The target was a type II toxin-antitoxin system VapC family toxin from Thiothrix.

Target sequence: MQHILVDTGAWYAYMDKDDPDHERVAEVLEAHYPLLLTTDFIADEALTLLRYRAGRNAAVRFGELLYSGTLCRLEYITKADQQKAWALFLKYSDHCFSFTDCTSFIVTQRLQIGTAIAIDSDFRAYGLHCLPVNP

Starting nanobody, numbered sequentially along the chain: QVQLQESGGGLVQAGGSLRLSCAASGSLLFIYDVGWYRQAPGKEREQVAGIKLFGGTNYADSVKGRFTISRDNDTVYLQMNSLKPEDTAVYYCAAAKRRAGTGGVVEDYWGQGTQVTVSS

Co-folded model of the target and the binder:
């Protein structure tokens, strides 16, 4: 059973009803349940972004969905993942990949994940199939 | 544990409207798939409406266009318009928590029910 990685931007779009990608992301999330997976590094980034841009209530709601185990599988970034992500971060010096992106790429490699639910272009630039297809 | 409480039932004339509410004690209802069910005397319980975790809704054919399920953070609503005597029943809300990974359901919770009576 192949999981699908959900990135920070997708979680944000889902949690903010006024986001222009909200409805399309919600449809994609429902269509791929129960195969959804995210990482603790993505969760940290998403909670922080929601807290600053959408308010405390949105961040708390996301945390409750995530930590209840209902929303998705939560994959923890290991020390080995971080070491490989750092090497990847150095290798792609001509890209604007965040360190969190690099940890996500390492997790997709480790778990043989080929598809991500993501809004920005970084996951496509790395070589993942990204949903929604037509933003 | 989670205990669901329905409210908003009562007696209404045919053609009228009611809005039912479902809230959970000690928990946030938005983390669940939630359904409204009804049972008339001598009949089997039937689902009339449901709302999924990610927002998708469904309705029984007998209530489509007349009933609307919705949700805010802590409460799930059933707006019932153009009520008919056939809608007379005890209405229950029920909540089911999805199991990540396998798609199973972890727990089901049911309310005590609220009576809706539609007079002709």
């Amino acid at each position: 059973m192949q999981h699908i990685l959900v990135d920070t931007g997708a979680w944000y779009a889902y949690m903010d009803k006024d986001d222009p990608d909200h409805e399309r992301v919600a449809e994609v999330l429902e269509a791929h349940y129960p195969l959804l997976l995210t990482t603790d590094f993505i969760a940290d980034e998403a909670l922080t972004l929601l807290r600053y841009r959408a308010g405390r209530n949105a961040a708390v709601r996301f945390g409750e969905l995530l930590y209840s185990g209902t929303l998705c599988r939560l994959e923890y970034i290991t020390k080995a993942d971080q070491q490989k992500a750092w090497a990847l971060f150095l290798k792609y010096s001509d890209h604007c990949f965040s360190f969190t992106d690099c940890t996500s790429f390492i997790v997709t490699q480790r778990l043989q994940i080929g598809t991500a639910i993501a809004i920005d272009s970084d996951f496509r630039a790395y070589g993942l199939h990204c949903l929604p297809v037509n933003p | 544990q989670v205990q669901l409480q329905e409210s908003g039932g009562g007696l209404v004339q045919a053609g009228g409207s009611l809005r039912l509410s479902c809230a959970a004690s000690g928990s946030l209802l938005f983390i669940y798939d939630v359904g409204w069910y009804r049972q008339a005397p001598g009949k089997e319980r039937e689902q009339v409406a449901g709302i999924k975790l990610f927002g998708g809704t469904n309705y029984a054919d007998s209530v489509k266009g007349r009933f609307t399920i919705s949700r805010d953070n802590d409460t799930v609503y059933l707006q019932m318009n153009s009520l008919k005597p056939e809608d007379t029943a005890v209405y229950y809300c029920a909540a089911a928590k999805r199991r990540a990974g396998t798609g199973g359901v972890v727990e089901d919770y049911w309310g005590q029910g609220t009576q809706v009576t539609v007079s002709s």

All structures and effects on binding reported here were computed rather than measured.

## Mutant 1: F54W+G101I

The binder carrying F54W+G101I fell far below the starting design in predicted binding. Phe54 in CDR2 had nestled among target Tyr14, Leu29, Glu30, Tyr33, Leu36 and Leu71, while Gly101 in CDR3 shared a backbone hydrogen bond with target Pro34. The mutant could not be placed reliably. Tryptophan may have overfilled this largely hydrophobic pocket, although neither mutation was tested alone.

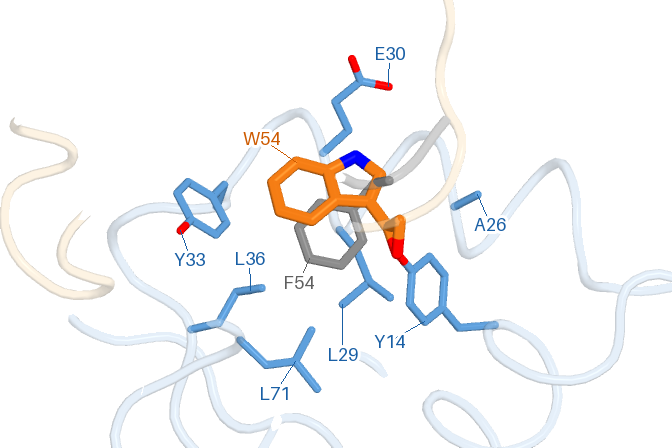
F54W beside target Tyr14, Tyr33 and Leu71, with the old side chain gray, the new one orange and target residues blue. The close-ups each come from a single predicted structure, whose polar contacts are dashed; some don't hold up in repeat predictions, and the text doesn't count them.

## Mutant 2: L53R+F54Y+R98G

Predicted binding under L53R+F54Y+R98G was severely impaired, and no dependable binding mode emerged. Binder Leu53 had rested on target Thr70, and binder Arg98 had formed a salt bridge with target Glu30 and packed against Tyr33. Removing that arginine, or bringing a charge and a hydroxyl into the hydrophobic CDR2 contact, could explain the loss.

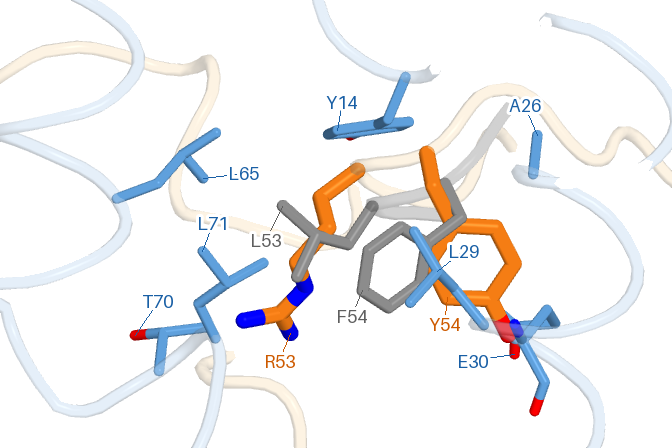
F54Y and L53R, overlaid on the earlier pose, near target Tyr14, Glu30 and Thr70.

## Mutant 3: G101E+T102D

The G101E+T102D variant was predicted to perform far better than the starting design and became the running best. Both new CDR3 residues only grazed target Pro34, and the backbone bond from position 101 disappeared, while binder Ala100 gained packing on target Thr70. These contacts did not readily explain so large a gain.

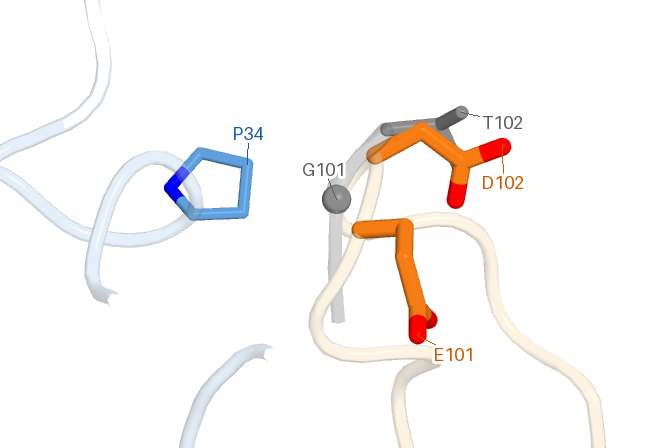
G101E and T102D beside target Pro34.

## Mutant 4: L28K+K52R+D102T

The binder with L28K+K52R+D102T was expected to bind more avidly than the running best, and replaced it. Lys28 in CDR1 kept leucine's packing on target Glu64, plausibly adding charge complementarity. Arg52 in CDR2 retained lysine's packing and salt bridge with target Glu30. The restored Thr102 remained peripheral, and binder Leu53 lost its packing on target Leu65.

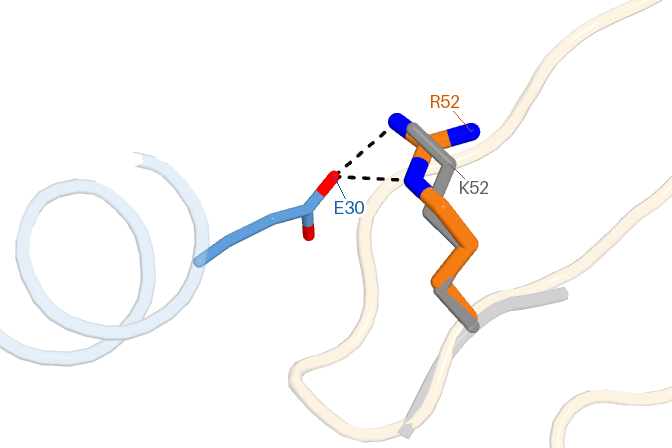
K52R beside target Glu30.

## Mutant 5: I31L+K97M

The binder carrying I31L+K97M outperformed the running best in modelled binding, and both mutations were kept. In CDR1, Leu31 reached target Glu64 as well as Leu65, and Lys28 gained a salt bridge to that glutamate. In CDR3, Met97 gave up lysine's hydrogen bond to target Ser68 and scarcely met the surface. The closer CDR1 fit may have outweighed that loss.

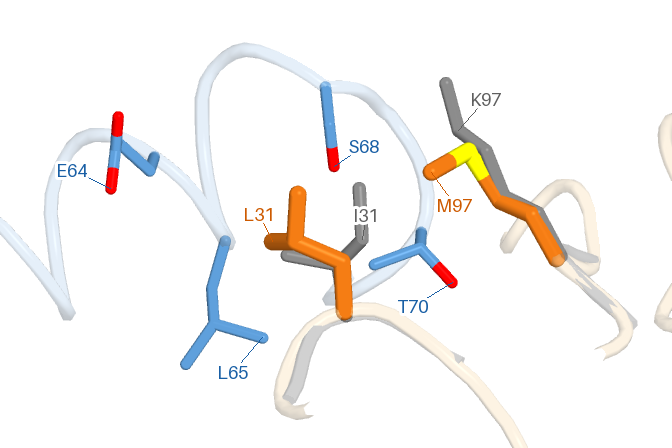
I31L and K97M with target Glu64, Leu65, Ser68 and Thr70.

## Mutant 6: G55R+A100S

Under G55R+A100S, computed binding was greatly weakened. Replacing Gly55 in CDR2 put an arginine near target Lys17, a likely repulsion, and binder Gly56 lost its backbone hydrogen bond to target Glu30. Binder Ser100 added hydrogen bonds to the backbone of target Gly69 and Cys72 but lacked alanine's packing on Tyr33.

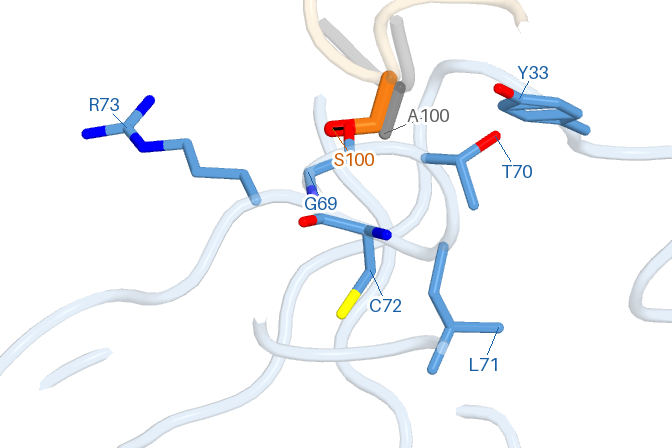
A100S among target Tyr33, Gly69, Thr70 and Cys72.

## Mutant 7: F30S+L53F

The F30S+L53F variant performed far worse than the running best in the predictions. Phe30 in CDR1 had spanned target Arg61, Glu64 and Leu65, whereas serine engaged only Arg61. Binder Phe53 added contacts with target Tyr33, Arg61 and Leu65, but binder Gly56 lost its hydrogen bond and binder Arg71 approached the like-charged Arg61. The added contacts apparently could not compensate.

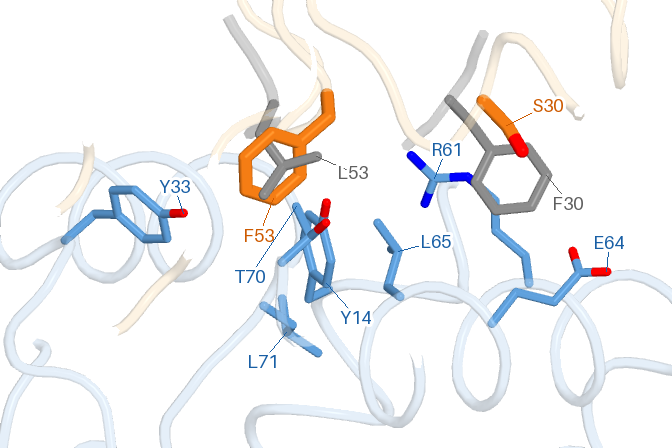
L53F and F30S with target Tyr33, Arg61, Glu64 and Leu65.

## Mutant 8: G55L+R99W

With G55L+R99W, the binder was expected to bind much less avidly than the running best. Binder Leu55 skimmed target His22 and Ala26 instead of Glu30, and binder Trp99, like the arginine before it, made only glancing contact around target Tyr33 and Gly69. Such marginal contacts left the decline unexplained.

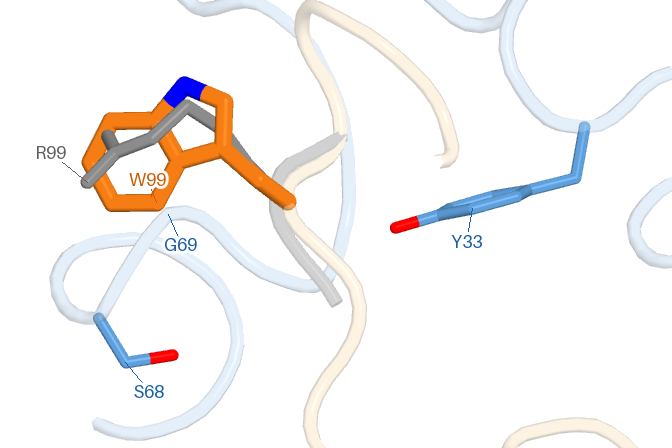
R99W near target Tyr33, Ser68 and Gly69.

## Mutant 9: K28S+A100Y

The binder carrying K28S+A100Y trailed the running best by a wide margin in predicted binding. Short, neutral Ser28 lost the packing and salt bridge with target Glu64. Binder Tyr100 packed on target Gly69 and Arg73 in place of Tyr33 and Thr70, suggesting that the ring did not fit alanine's niche. Binder Gly56 again lost its hydrogen bond.

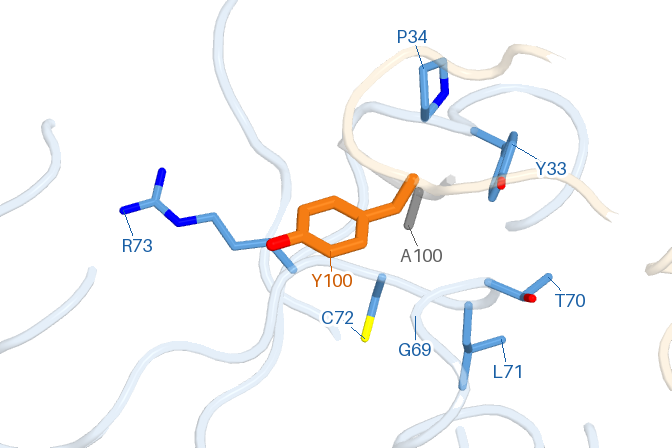
A100Y among target Tyr33, Gly69, Cys72 and Arg73.

## Mutant 10: F30E+G56K+R99L

Modelled binding under F30E+G56K+R99L was strongly impaired. Binder Glu30 formed a salt bridge with target Arg61, but lay near the like-charged Glu64 and no longer covered Leu65. Binder Lys56 traded glycine's backbone bond to target Glu30 for packing, while Leu99 in CDR3 stayed peripheral. One new ion pair probably could not repay these costs.

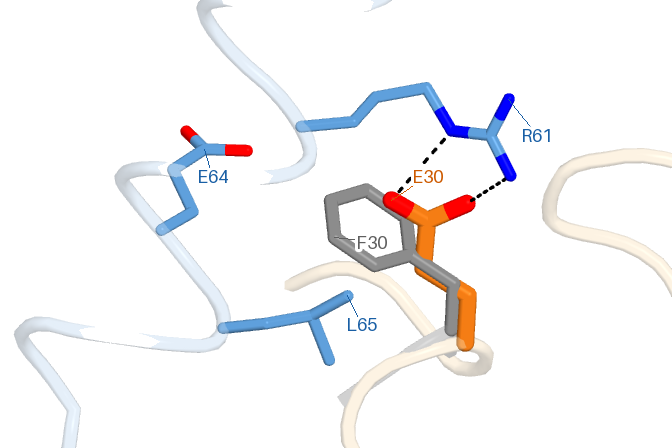
F30E beside target Arg61, Glu64 and Leu65.

## Mutant 11: K28R+L31K+G56Y

The K28R+L31K+G56Y variant was predicted to perform worse than the running best. Binder Arg28 preserved the salt bridge to target Glu64, though not the packing, and binder Lys31 largely withdrew from the helix that leucine had covered. Binder Tyr56 lay against target Glu30 without glycine's hydrogen bond. Any of these losses could have contributed.

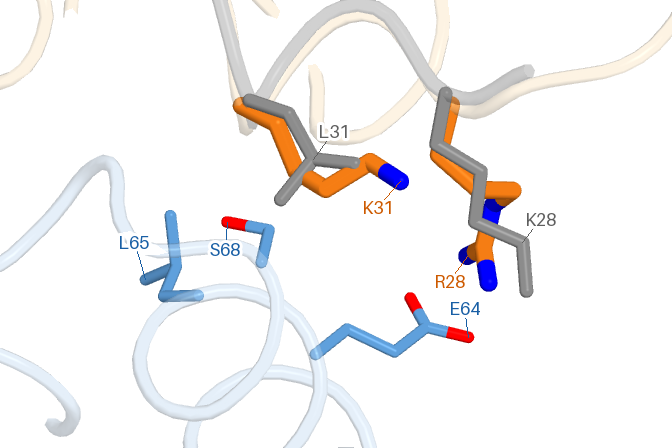
L31K and K28R near target Glu64, Leu65 and Ser68.

## Mutant 12: G56L+G103R

The binder with G56L+G103R was expected to bind far more weakly than the running best. Its Leu56 leaned on target Glu27 and Glu30 but lacked the backbone bond, which may require a conformation that glycine adopts most easily. Its Arg103 settled against target Pro34, while its Arg98 and Ala100 exchanged contacts with target Thr70 for backbone bonds to Tyr33, suggesting a shifted CDR3.

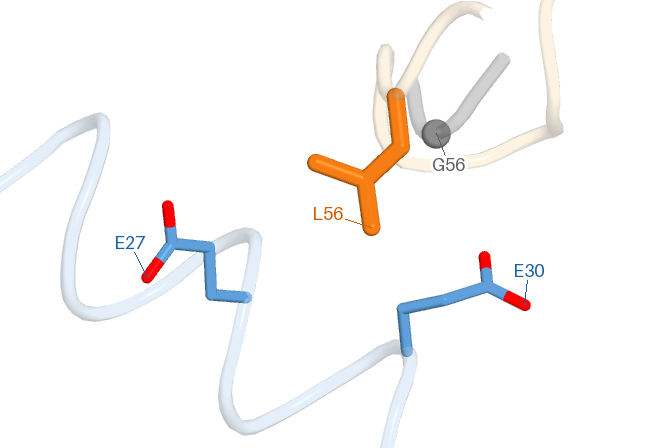
G56L beside target Glu27 and Glu30.

## Mutant 13: R98G+E101R

The binder carrying R98G+E101R greatly underperformed the running best in computed binding, and its placement was uncertain. Binder Arg98 had packed against target Tyr33 and bonded through its backbone to Thr70, so glycine may have loosened CDR3. The charge reversal at binder position 101, near target Arg73, may also have introduced repulsion.

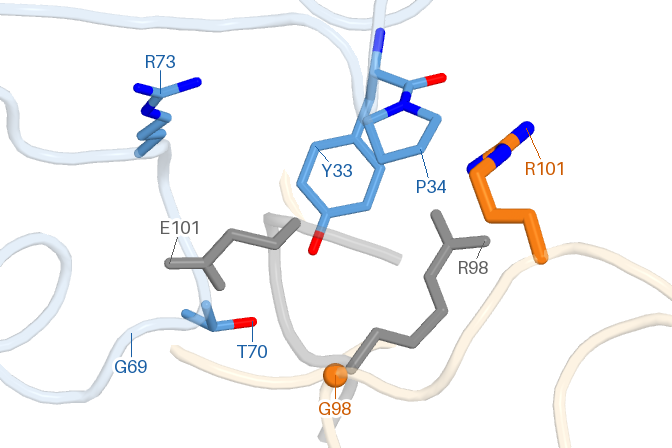
R98G and E101R, overlaid on the earlier pose, near target Tyr33, Thr70 and Arg73.

## Mutant 14: L53T+A100L

Under L53T+A100L, predicted binding fell sharply. Binder Thr53 kept the backbone bond to target Tyr14 but packed on Leu71 instead of Thr70. Binder Leu100 lost the backbone bond to target Gly69, perhaps because its bulk displaced the loop. The binder also lost some CDR1 packing and its Gly56 hydrogen bond.

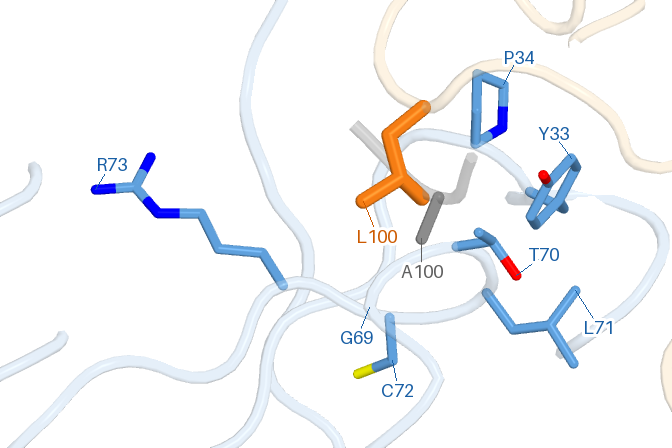
A100L among target Tyr33, Gly69, Leu71 and Cys72.

## Mutant 15: G56D+G103D

The G56D+G103D variant was predicted to fare far worse than the running best and yielded no reliable complex. Binder Gly56 had bonded to target Glu30, so an aspartate there could both disturb the backbone and repel the glutamate. Binder Gly103 had only brushed target Tyr33 and Pro34, leaving its contribution unclear.

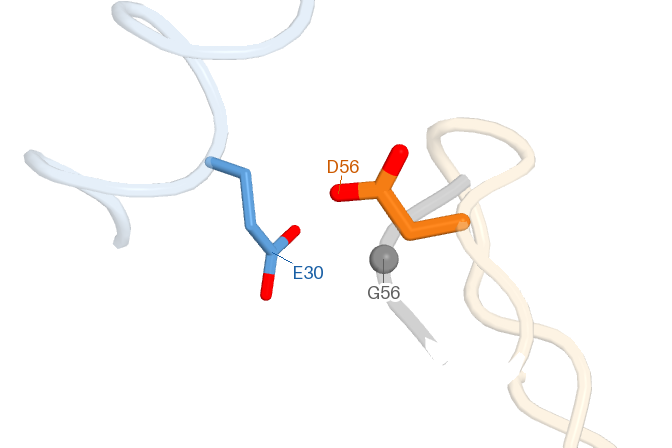
G56D beside target Glu30.

## The final design and the target's preferences

Mutant 5 was the best overall, carrying L28K+I31L+K52R+K97M+G101E relative to the start. Its predicted binding was far better than the starting design's, and its interface was modelled with confidence.

Final sequence: QVQLQESGGGLVQAGGSLRLSCAASGSKLFLYDVGWYRQAPGKEREQVAGIRLFGGTNYADSVKGRFTISRDNDTVYLQMNSLKPEDTAVYYCAAAMRRAETGGVVEDYWGQGTQVTVSS

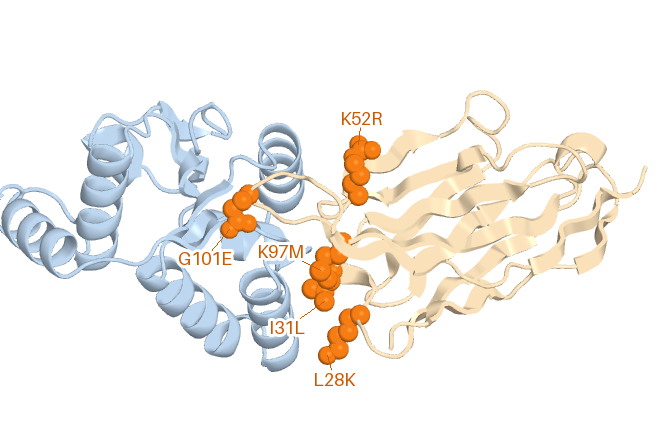
The final complex, with the target pale blue, the binder pale orange and side chains that differ from the start as orange spheres.

Because mutations always came in groups, preferences at single positions remained inferences. In CDR1, the predictions favored a positive residue at 28 facing target Glu64, with Phe30 and Leu31 covering the target helix around Leu65. In CDR2, they favored a basic residue at 52 and glycine at 56 against target Glu30, with Leu53 on target Thr70 and Phe54 filling the hydrophobic pocket. In CDR3, they favored Arg98 against target Tyr33 and a compact Ala100 bonded to the backbone of target Gly69, with Met97 and Glu101 at the margin. They disfavored binders with polar replacements at 30 or 31, larger side chains at 54 or 100, substitutions of Gly55 or Gly56, or like charges near target Lys17, Glu30 or Glu64.